# Shaping a Nanobody Against Uracil-DNA Glycosylase

The target is uracil-DNA glycosylase from Roseobacteraceae.

Target sequence: MTLEDYTNILRNKTGQPVPDFDPDGPLSDAEYLVVLLRPGQRGAGQTNILSPTKNDDQTARNMRELFTDAGWEMDRILFSNICPYPDPAGGNAKPTSEEIRLGTAYLRRLITLLPKLKAVALMGLDAQKAAPELKNLGVKVVCTYHPSPLVKANKSKYETIVPNLAAILERK

Starting nanobody, numbered sequentially along its chain: QVQLQESGGGLVQAGGSLRLSCAASGSISSFNFMGWYRQAPGKQREFVAISLRRGTLYAGSVKGRFTISRDNAKNTVYLQMNSLEPEDTAVYYCNVLEGAVLYWGQGTQVTVSA

This is the structural model for those sequences.
Amino acid sequence: MTLEDYTNILRNKTGQPVPDFDPDGPLSDAEYLVVLLRPGQRGAGQTNILSPTKNDDQTARNMRELFTDAGWEMDRILFSNICPYPDPAGGNAKPTSEEIRLGTAYLRRLITLLPKLKAVALMGLDAQKAAPELKNLGVKVVCTYHPSPLVKANKSKYETIVPNLAAILERK
Amino acid sequence: QVQLQESGGGLVQAGGSLRLSCAASGSISSFNFMGWYRQAPGKQREFVAISLRRGTLYAGSVKGRFTISRDNAKNTVYLQMNSLEPEDTAVYYCNVLEGAVLYWGQGTQVTVSA
């Protein structure tokens, strides 16, 4: 099953506008998987692509800075969300518990399509709810704060993101 | 509980050098991450250098001028700062990551005069 097949399966199952993975990104060659909350209405909703380099919002800019500082190569990162589609109501509602539960199952399937994967970053409290289901797949899982502007304003939380990302491959 | 003690700060003229030291003690299961951050007055604390077992990371503004090193037997990290500029004036903090918790030292002042 390809990543394109995976995306089409999700579109069919959810009836929702699931964005494509970035065709210029690593795709199945990804060494890192970054999991955020859900696609925004303006970013991936405008481009129909999951890309922090091609989408221009403040969270995407923060991610580029954080991953550069942490020594993660941007061209080795596949970006995803715990809920794979934008808020159906057109707003910015957090995913429901049901959306997170189903999204965790989708995420487990996605990981099986990434044979070079070394680590998964679950960024934010809702994405981190997937951690128990992912740790038994033999990949390293790092949980950290979301890179949103709100978290950035809380300096004590924000300054932990780079150290945790940088250190994940040091864990045994 | 982790305790960190920085030393080696001071006043230096532009173009000069300083060497900072940070000794770590307490309940540390590993030294997988040790780092130096700095905070200039009125600014956010910023990344300077990180030492990992796999290698080192540097902020772009200090790359080529600063060198981080470590002595694992002494649980000590060093920051060699060369070609210092007035813009390097800040309180320098060392830190360690134990588990997911980032522990900080008290800081040491570095002042670079024109």

All structures and changes in binding described here are computational predictions, not laboratory observations.

## Step 1: L52N+G99N

In the starting design, the first baseline, Leu52 of CDR2 rests against target Ala166 and Glu170, while Gly99 of CDR3 grazes target Asn164 and Arg171. Changing both to asparagine gives a far worse predicted binder, so the baseline stands.

The variant cannot be placed reliably on the target. Asparagine is close to leucine in size but polar, and its amide is probably a poor partner for the methyl group of target Ala166.

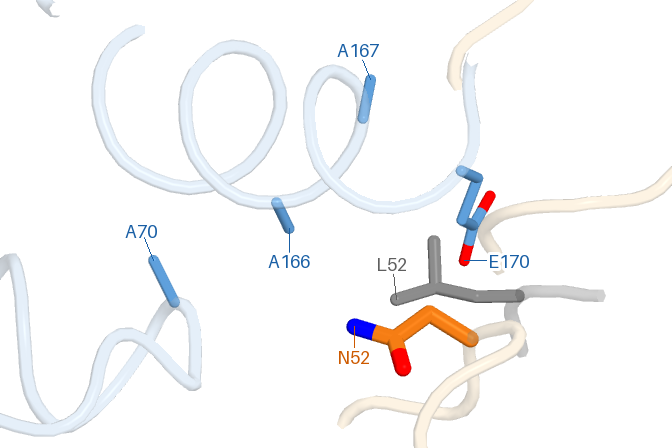
L52N, with the old side chain in gray, the new one in orange, and target Ala70, Ala166, Ala167 and Glu170 in blue. In every panel, a dashed line is a polar contact in that particular model; some don't hold up in repeat predictions, and the text doesn't count them.

## Step 2: R53K+L97N+G99D

Binder Arg53 holds target Glu170 through hydrogen bonds and a salt bridge. In CDR3, Leu97 lies against target Pro163 and Asn164, with Gly99 at the fringe. For the triple mutant, predicted association is strongly disfavored relative to the baseline.

No dependable binding geometry emerges. Losing nonpolar cover over the target's proline ring is a plausible cause, though the other mutations may contribute.

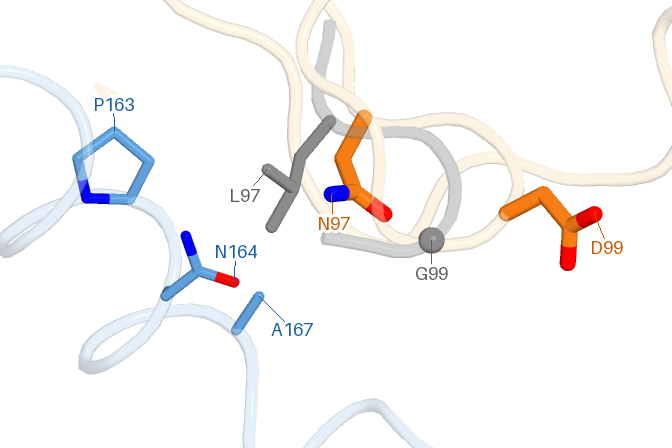
L97N and G99D, overlaid on the baseline pose, near target Pro163, Asn164 and Ala167.

## Step 3: R54I+L57S

Binder Arg54 forms a salt bridge with target Glu170 and a hydrogen bond to the backbone of target Ala166. Binder Leu57 leans on target Ala70 and Gly71. The takeaway for R54I+L57S is that predicted binding deteriorates sharply.

The arrangement of the complex becomes uncertain. The pair removes both a complementary charge and a hydrophobic contact, and either loss could be responsible.

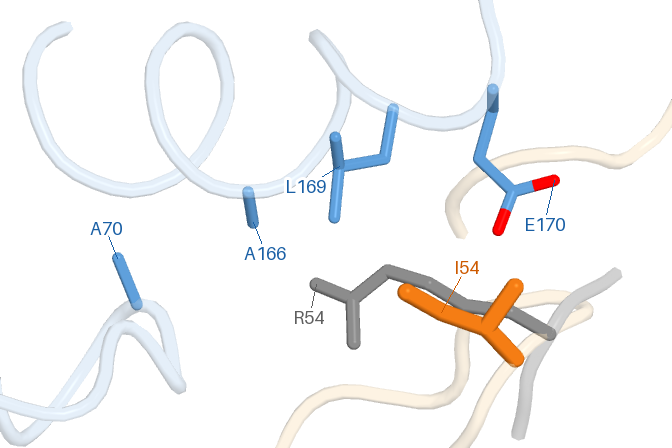
R54I beside target Ala70, Ala166, Leu169 and Glu170.

## Step 4: N32R+R54M

Asn32 in CDR1 touches target Glu170, the salt-bridge partner of binder Arg54. The computed verdict on N32R+R54M is strongly detrimental.

Binder Met54 still lies against Glu170 and bonds to it through the main chain, but the salt bridge and the hydrogen bond to target Ala166 disappear. Binder Arg32 reaches target Glu170 and Arg171. Packing alone seems a poor substitute for polar contacts at 54, although placing one arginine beside another may also cost something.

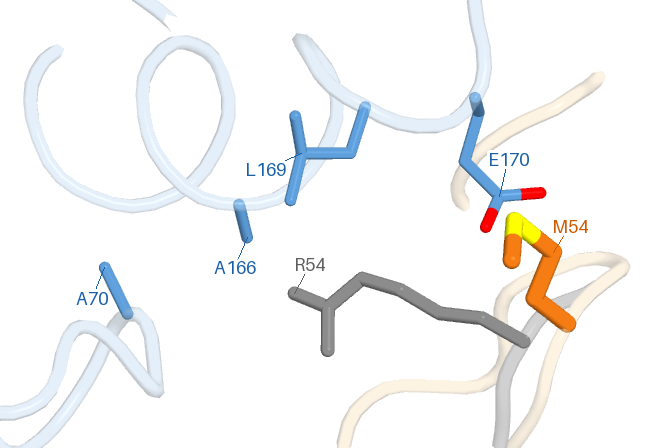
R54M with target Ala70, Ala166, Leu169 and Glu170.

## Step 5: L57I+L97F

Binder Leu57 covers target Ala70 and Gly71, and binder Leu97 covers target Pro163 and Asn164. Against this target, L57I+L97F makes for a much poorer predicted binder.

The new contacts cannot be assigned with confidence. Both replacements are hydrophobic, which suggests that shape matters at one site or both: isoleucine branches closer to the backbone, and phenylalanine is larger and flat.

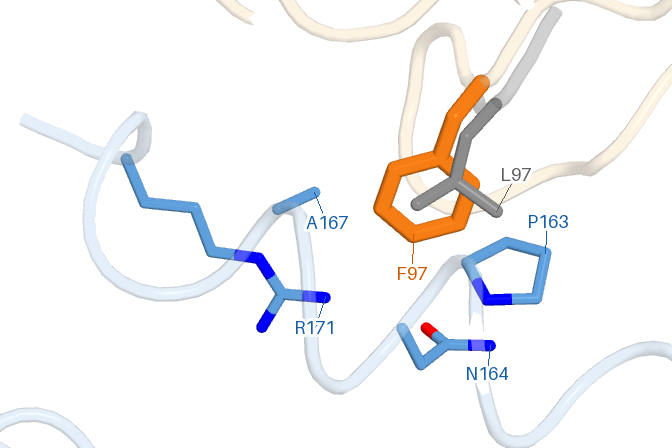
L97F, superimposed on the baseline pose, with target Pro163, Asn164, Ala167 and Arg171.

## Step 6: F33Y+G55R+A100R

Phe33 in CDR1 sits on target Pro163 and Ala167, Gly55 in CDR2 has no lasting contact, and Ala100 in CDR3 brushes target Asn164 and Arg171. The prediction is a better binder, and all three mutations enter the baseline.

Binder Arg100 reaches target Cys143, packing against it and hydrogen bonding to its backbone. Binder Tyr33 stays on Pro163, and binder Arg55 skims target Gly71, Leu169 and Glu170. Meanwhile binder Asn32 loses its packing, Arg53 its salt bridge, and Arg54 its bond to target Ala166. The wider footprint may outweigh these losses, but no single mutation can be credited.

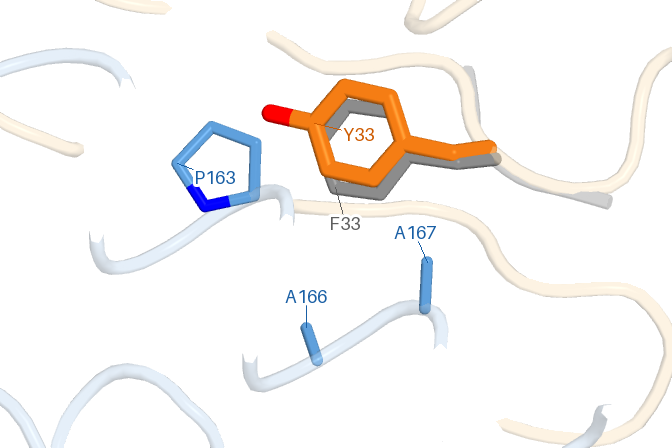
F33Y beside target Pro163, Ala166 and Ala167.

## Step 7: L52Y+L97D+G99Y

Binder Leu52 meets target Ala166 and Glu170, binder Leu97 meets target Pro163 and Asn164, and binder Gly99 just reaches Asn164. With all three replaced, modelled association is heavily disfavored relative to the new baseline.

No trustworthy pose results. Aspartate would put a charge against a nonpolar proline ring, and the tyrosines may crowd the helical surface.

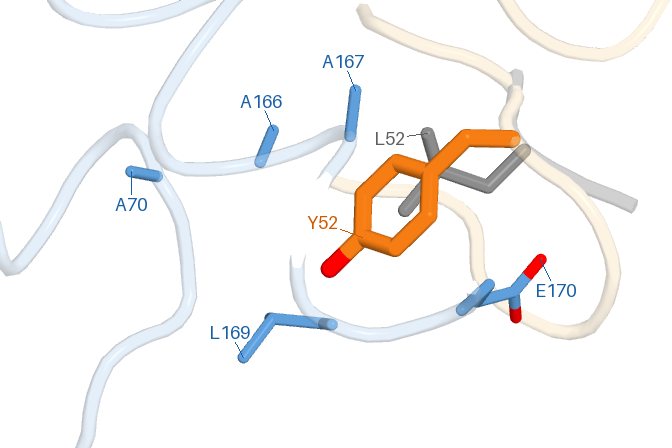
L52Y, laid over the baseline pose, near target Ala166, Ala167, Leu169 and Glu170.

## Step 8: Y33F+R54Y

Binder Tyr33, on target Pro163, reverts to phenylalanine, while binder Arg54, against target Glu170, becomes tyrosine. The upshot is that predicted binding deteriorates.

Both new residues keep those contacts, but binder Arg53 loses its hydrogen bond to the Glu170 backbone. A neutral ring at 54 may unsettle its neighbor and weaken the loop's attraction to the glutamate.

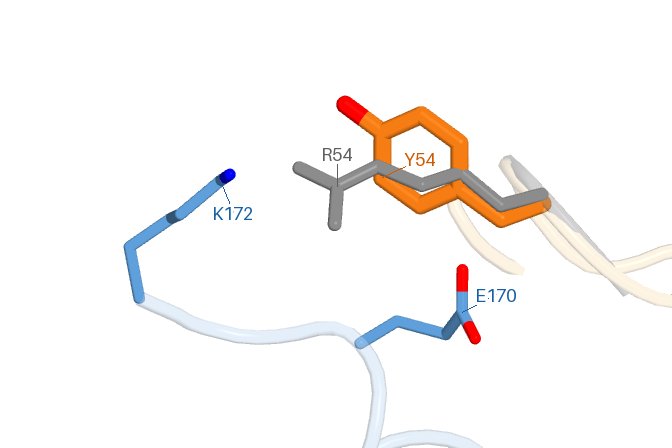
R54Y next to target Glu170 and Lys172.

## Step 9: R54Y+G99S

The same replacement of binder Arg54, beside target Glu170, now accompanies a mutation of binder Gly99, which lightly touches target Asn164. The predicted verdict is detrimental.

Binder Ser99 finds no stable partner, binder Arg100 comes near the like charge of target Lys135, and binder Arg53 again loses its bond to the Glu170 backbone. That repeated loss points toward the shared R54Y, although it is not tested alone.

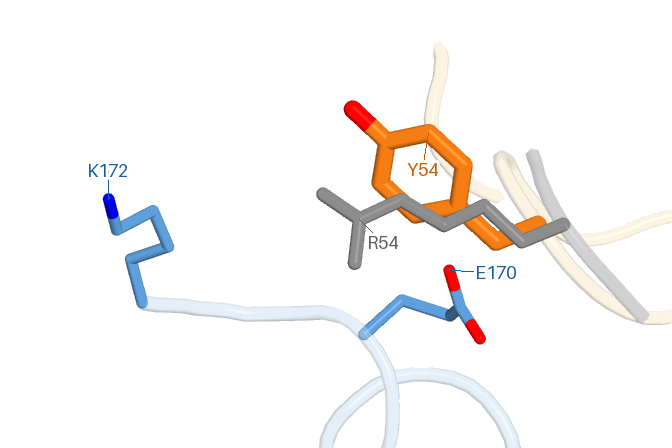
R54Y in this variant, with target Glu170 and Lys172.

## Step 10: L52P+R53L+L97V

Binder Leu52 and Arg53 engage target Glu170 by packing and hydrogen bonding, respectively, and binder Leu97 rests on target Pro163 and Asn164. These mutations make for a far weaker binder in the prediction.

The nanobody has no well-defined placement. Proline may distort CDR2, leucine cannot form side-chain hydrogen bonds, and valine may fall short of the target surface.

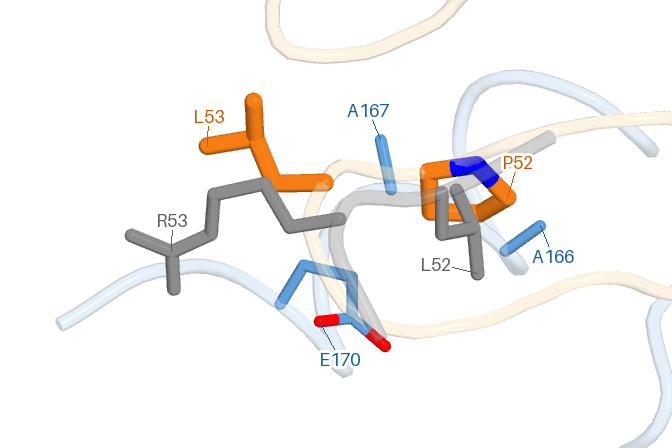
L52P and R53L near target Ala166, Ala167 and Glu170.

## Step 11: R54E+R55N

Binder Arg54 lies against target Glu170, while binder Arg55 makes only glancing contact nearby. The result for R54E+R55N is a much worse predicted binder.

Binder Asn55 gains a hydrogen bond to Glu170, and binder Glu54 keeps the main-chain bond but brings its negative charge close to that residue. Binder Arg53 loses its bond to the target backbone. Repulsion between the carboxylates probably outweighs the gain.

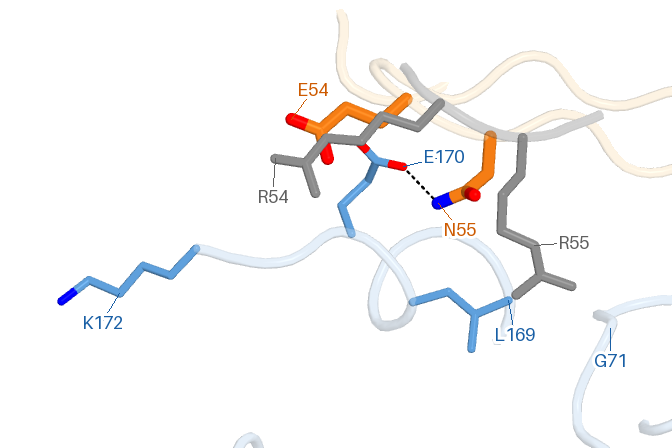
R54E and R55N with target Gly71, Leu169, Glu170 and Lys172.

## Step 12: L97N+L102G

In CDR3, Leu97 and Leu102 share target Pro163 and also touch target Asn164 and Thr160, respectively. For the binder carrying L97N+L102G, computed association is strongly disfavored relative to the baseline.

The model settles on no reliable complex. One leucine turns polar and the other loses its side chain, which likely dismantles the hydrophobic patch around the proline.

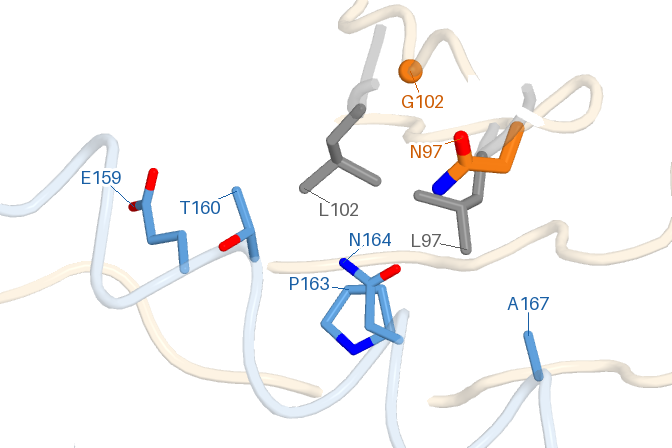
L97N and L102G, overlaid on the baseline pose, near target Glu159, Thr160, Pro163 and Asn164.

## Step 13: I50L+E98D

Ile50 in CDR2 only grazes target Val162 and Ala166, and Glu98 in CDR3 has no persistent contact. The takeaway here is that predicted binding improves, and both mutations join the baseline.

Binder Leu50 now lies against target Pro163, and binder Tyr33 shifts from that proline to target Ala167. Framework Tyr37 gains packing with target Glu159 and a hydrogen bond to its backbone. The altered branching may seat the nanobody more snugly, though binder Asp98, still without a steady contact, could act through loop shape.

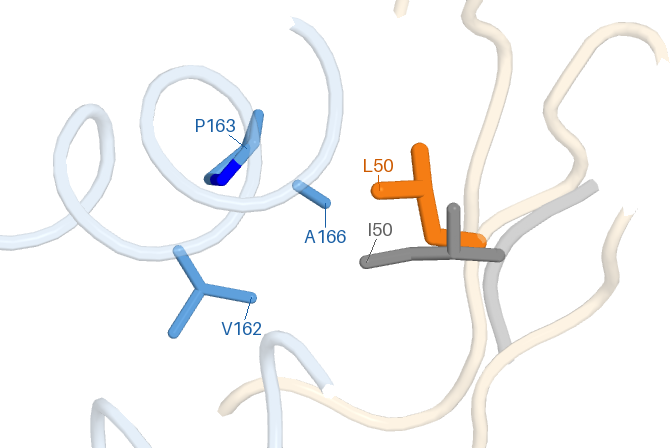
I50L beside target Val162, Pro163 and Ala166.

## Step 14: R55H+L57Y

In this baseline, binder Arg55 bonds through its main chain to target Glu170, and binder Leu57 rests on target Ala70. The modelled verdict on R55H+L57Y is severely detrimental.

The pose is too uncertain to show contacts. Tyrosine may be too bulky beside Ala70, and histidine gives up most of the positive charge near the glutamate.

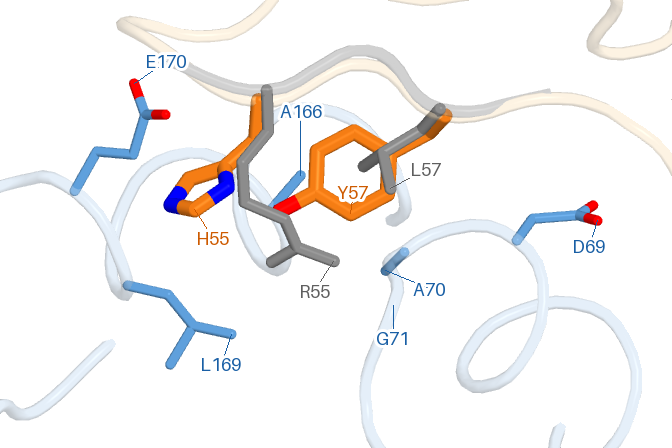
R55H and L57Y, superimposed on the baseline pose, with target Asp69, Ala70, Gly71 and Glu170.

## Step 15: L52F+R100K

Binder Leu52 sits on target Ala166 and Glu170. Binder Arg100 hydrogen bonds to target Gln128 and Cys143 and touches target Asn164. L52F+R100K makes for a far worse predicted binder.

Binder Lys100 retains only the Asn164 contact. Binder Phe52 adds target Ala167, and binder Arg55 gains a salt bridge to Glu170, yet binder residues 53 to 55 all lose their main-chain bonds to that glutamate. The larger ring plausibly levers the loop out of position.

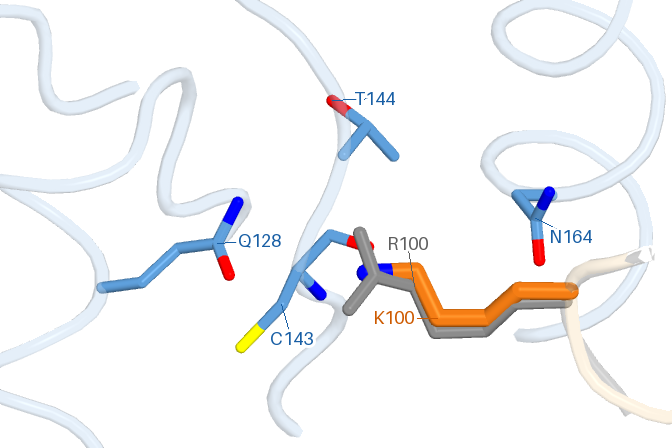
R100K with target Gln128, Cys143, Thr144 and Asn164.

## Step 16: R54K+R100G

Binder Arg54 offers a main-chain hydrogen bond to target Glu170, while binder Arg100 spans target Gln128, Cys143 and Asn164. R54K+R100G gives a better predicted binder and becomes the baseline.

Binder Lys54 preserves both bond and charge. Binder Gly100 gives up the long reach and bonds through its backbone to Asn164. The arginine's contacts at 100 thus appear dispensable, perhaps because glycine lets the loop settle against the helix. This also casts more suspicion on L52F in step 15.

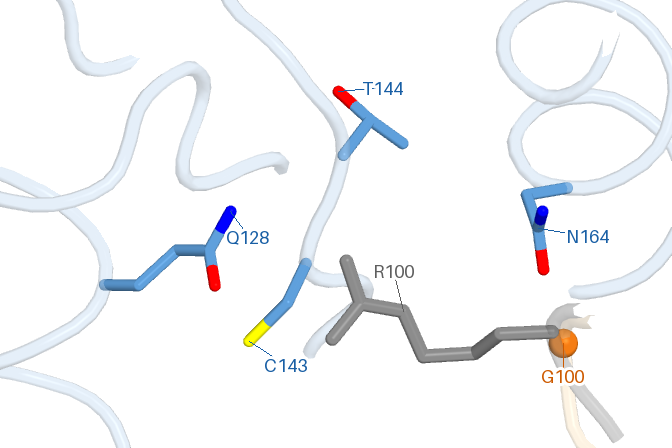
R100G with target Gln128, Cys143, Thr144 and Asn164.

## Step 17: L52V+L57I

Binder Leu52 still covers target Ala166 and Glu170, and binder Leu57 covers target Ala70. With L52V+L57I, predicted association is greatly disfavored relative to the baseline.

No convincing placement is found. Both replacements are nonpolar but branch at the beta carbon, which may spoil the fit or alter the conformation of CDR2.

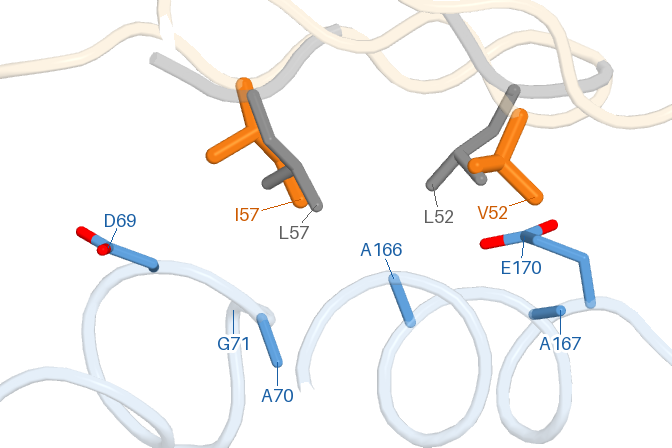
L52V and L57I near target Ala70, Gly71, Ala166 and Glu170.

## Step 18: L52V+L57G

Binder Leu52, on target Ala166 and Glu170, again becomes valine, while binder Leu57, on target Ala70, becomes glycine. Predicted binding deteriorates steeply, and the baseline is retained.

Binder Val52 keeps the leucine's partners, but binder Gly57 holds no steady contact. Binder Tyr33 moves from target Ala167 to Pro163 and Ala166, and binder Leu50 also gains Ala166. Binder Arg53 and Lys54 lose their main-chain bonds to Glu170, suggesting that the flanking leucines brace the loop between them.

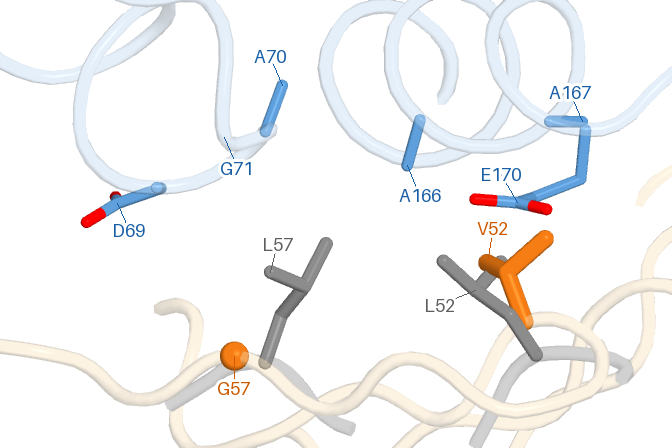
L52V and L57G near target Ala70, Gly71, Ala166 and Glu170.

## The resulting design: F33Y+I50L+R54K+G55R+E98D+A100G

The best design is the baseline from step 16, predicted to bind far better than the starting nanobody, with a confidently modelled interface.

Final sequence: QVQLQESGGGLVQAGGSLRLSCAASGSISSFNYMGWYRQAPGKQREFVALSLRKRTLYAGSVKGRFTISRDNAKNTVYLQMNSLEPEDTAVYYCNVLDGGVLYWGQGTQVTVSA

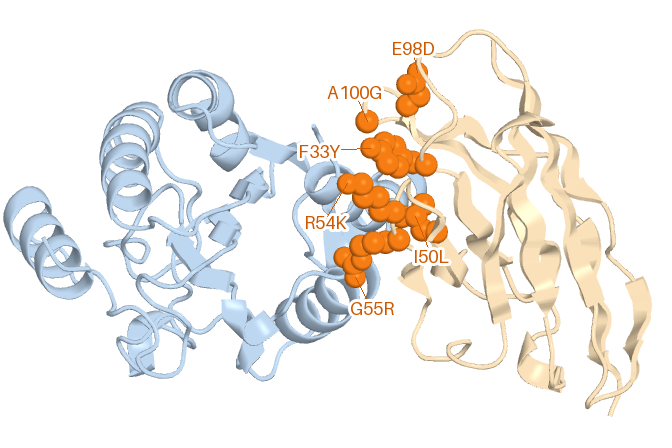
The final complex, with the target in pale blue, the binder in pale orange, and side chains that differ from the start as orange spheres.

## What this target wants from a binder

The predictions favor a binder that covers the target's helical surface from Glu159 to Glu170, with nonpolar side chains in the middle and positive charge near each acidic end.

At target Glu170, binder residues 53 to 55 supply main-chain hydrogen bonds, and Arg53 adds a salt bridge in the final model. Arginine is favored at 53 and 55, and lysine or arginine at 54. At target Glu159, framework Arg45 forms a salt bridge, supported by binder Tyr37 and Trp104. Framework Gln44 contacts target Lys152 and Lys155, and framework Phe47 contacts target Asp69 and Val162. These framework positions are never varied, so their preferences are untested.

Between the ends, the predictions favor leucine at binder positions 52, 57, 97 and 102, covering target Ala166, Ala70 and Pro163. The best design also has Tyr33 on target Ala167, leucine at 50, and Gly100 bonding through its backbone to target Asn164.

The predictions disfavor variants with neutral or acidic residues at 54, and those that replace the four interface leucines, even with other hydrophobic residues at 52, 57 or 97. Because every step combines mutations, these preferences are inferred from recurring patterns. The clearest is that new side-chain contacts do not appear to compensate for losing the CDR2 backbone's hold on target Glu170.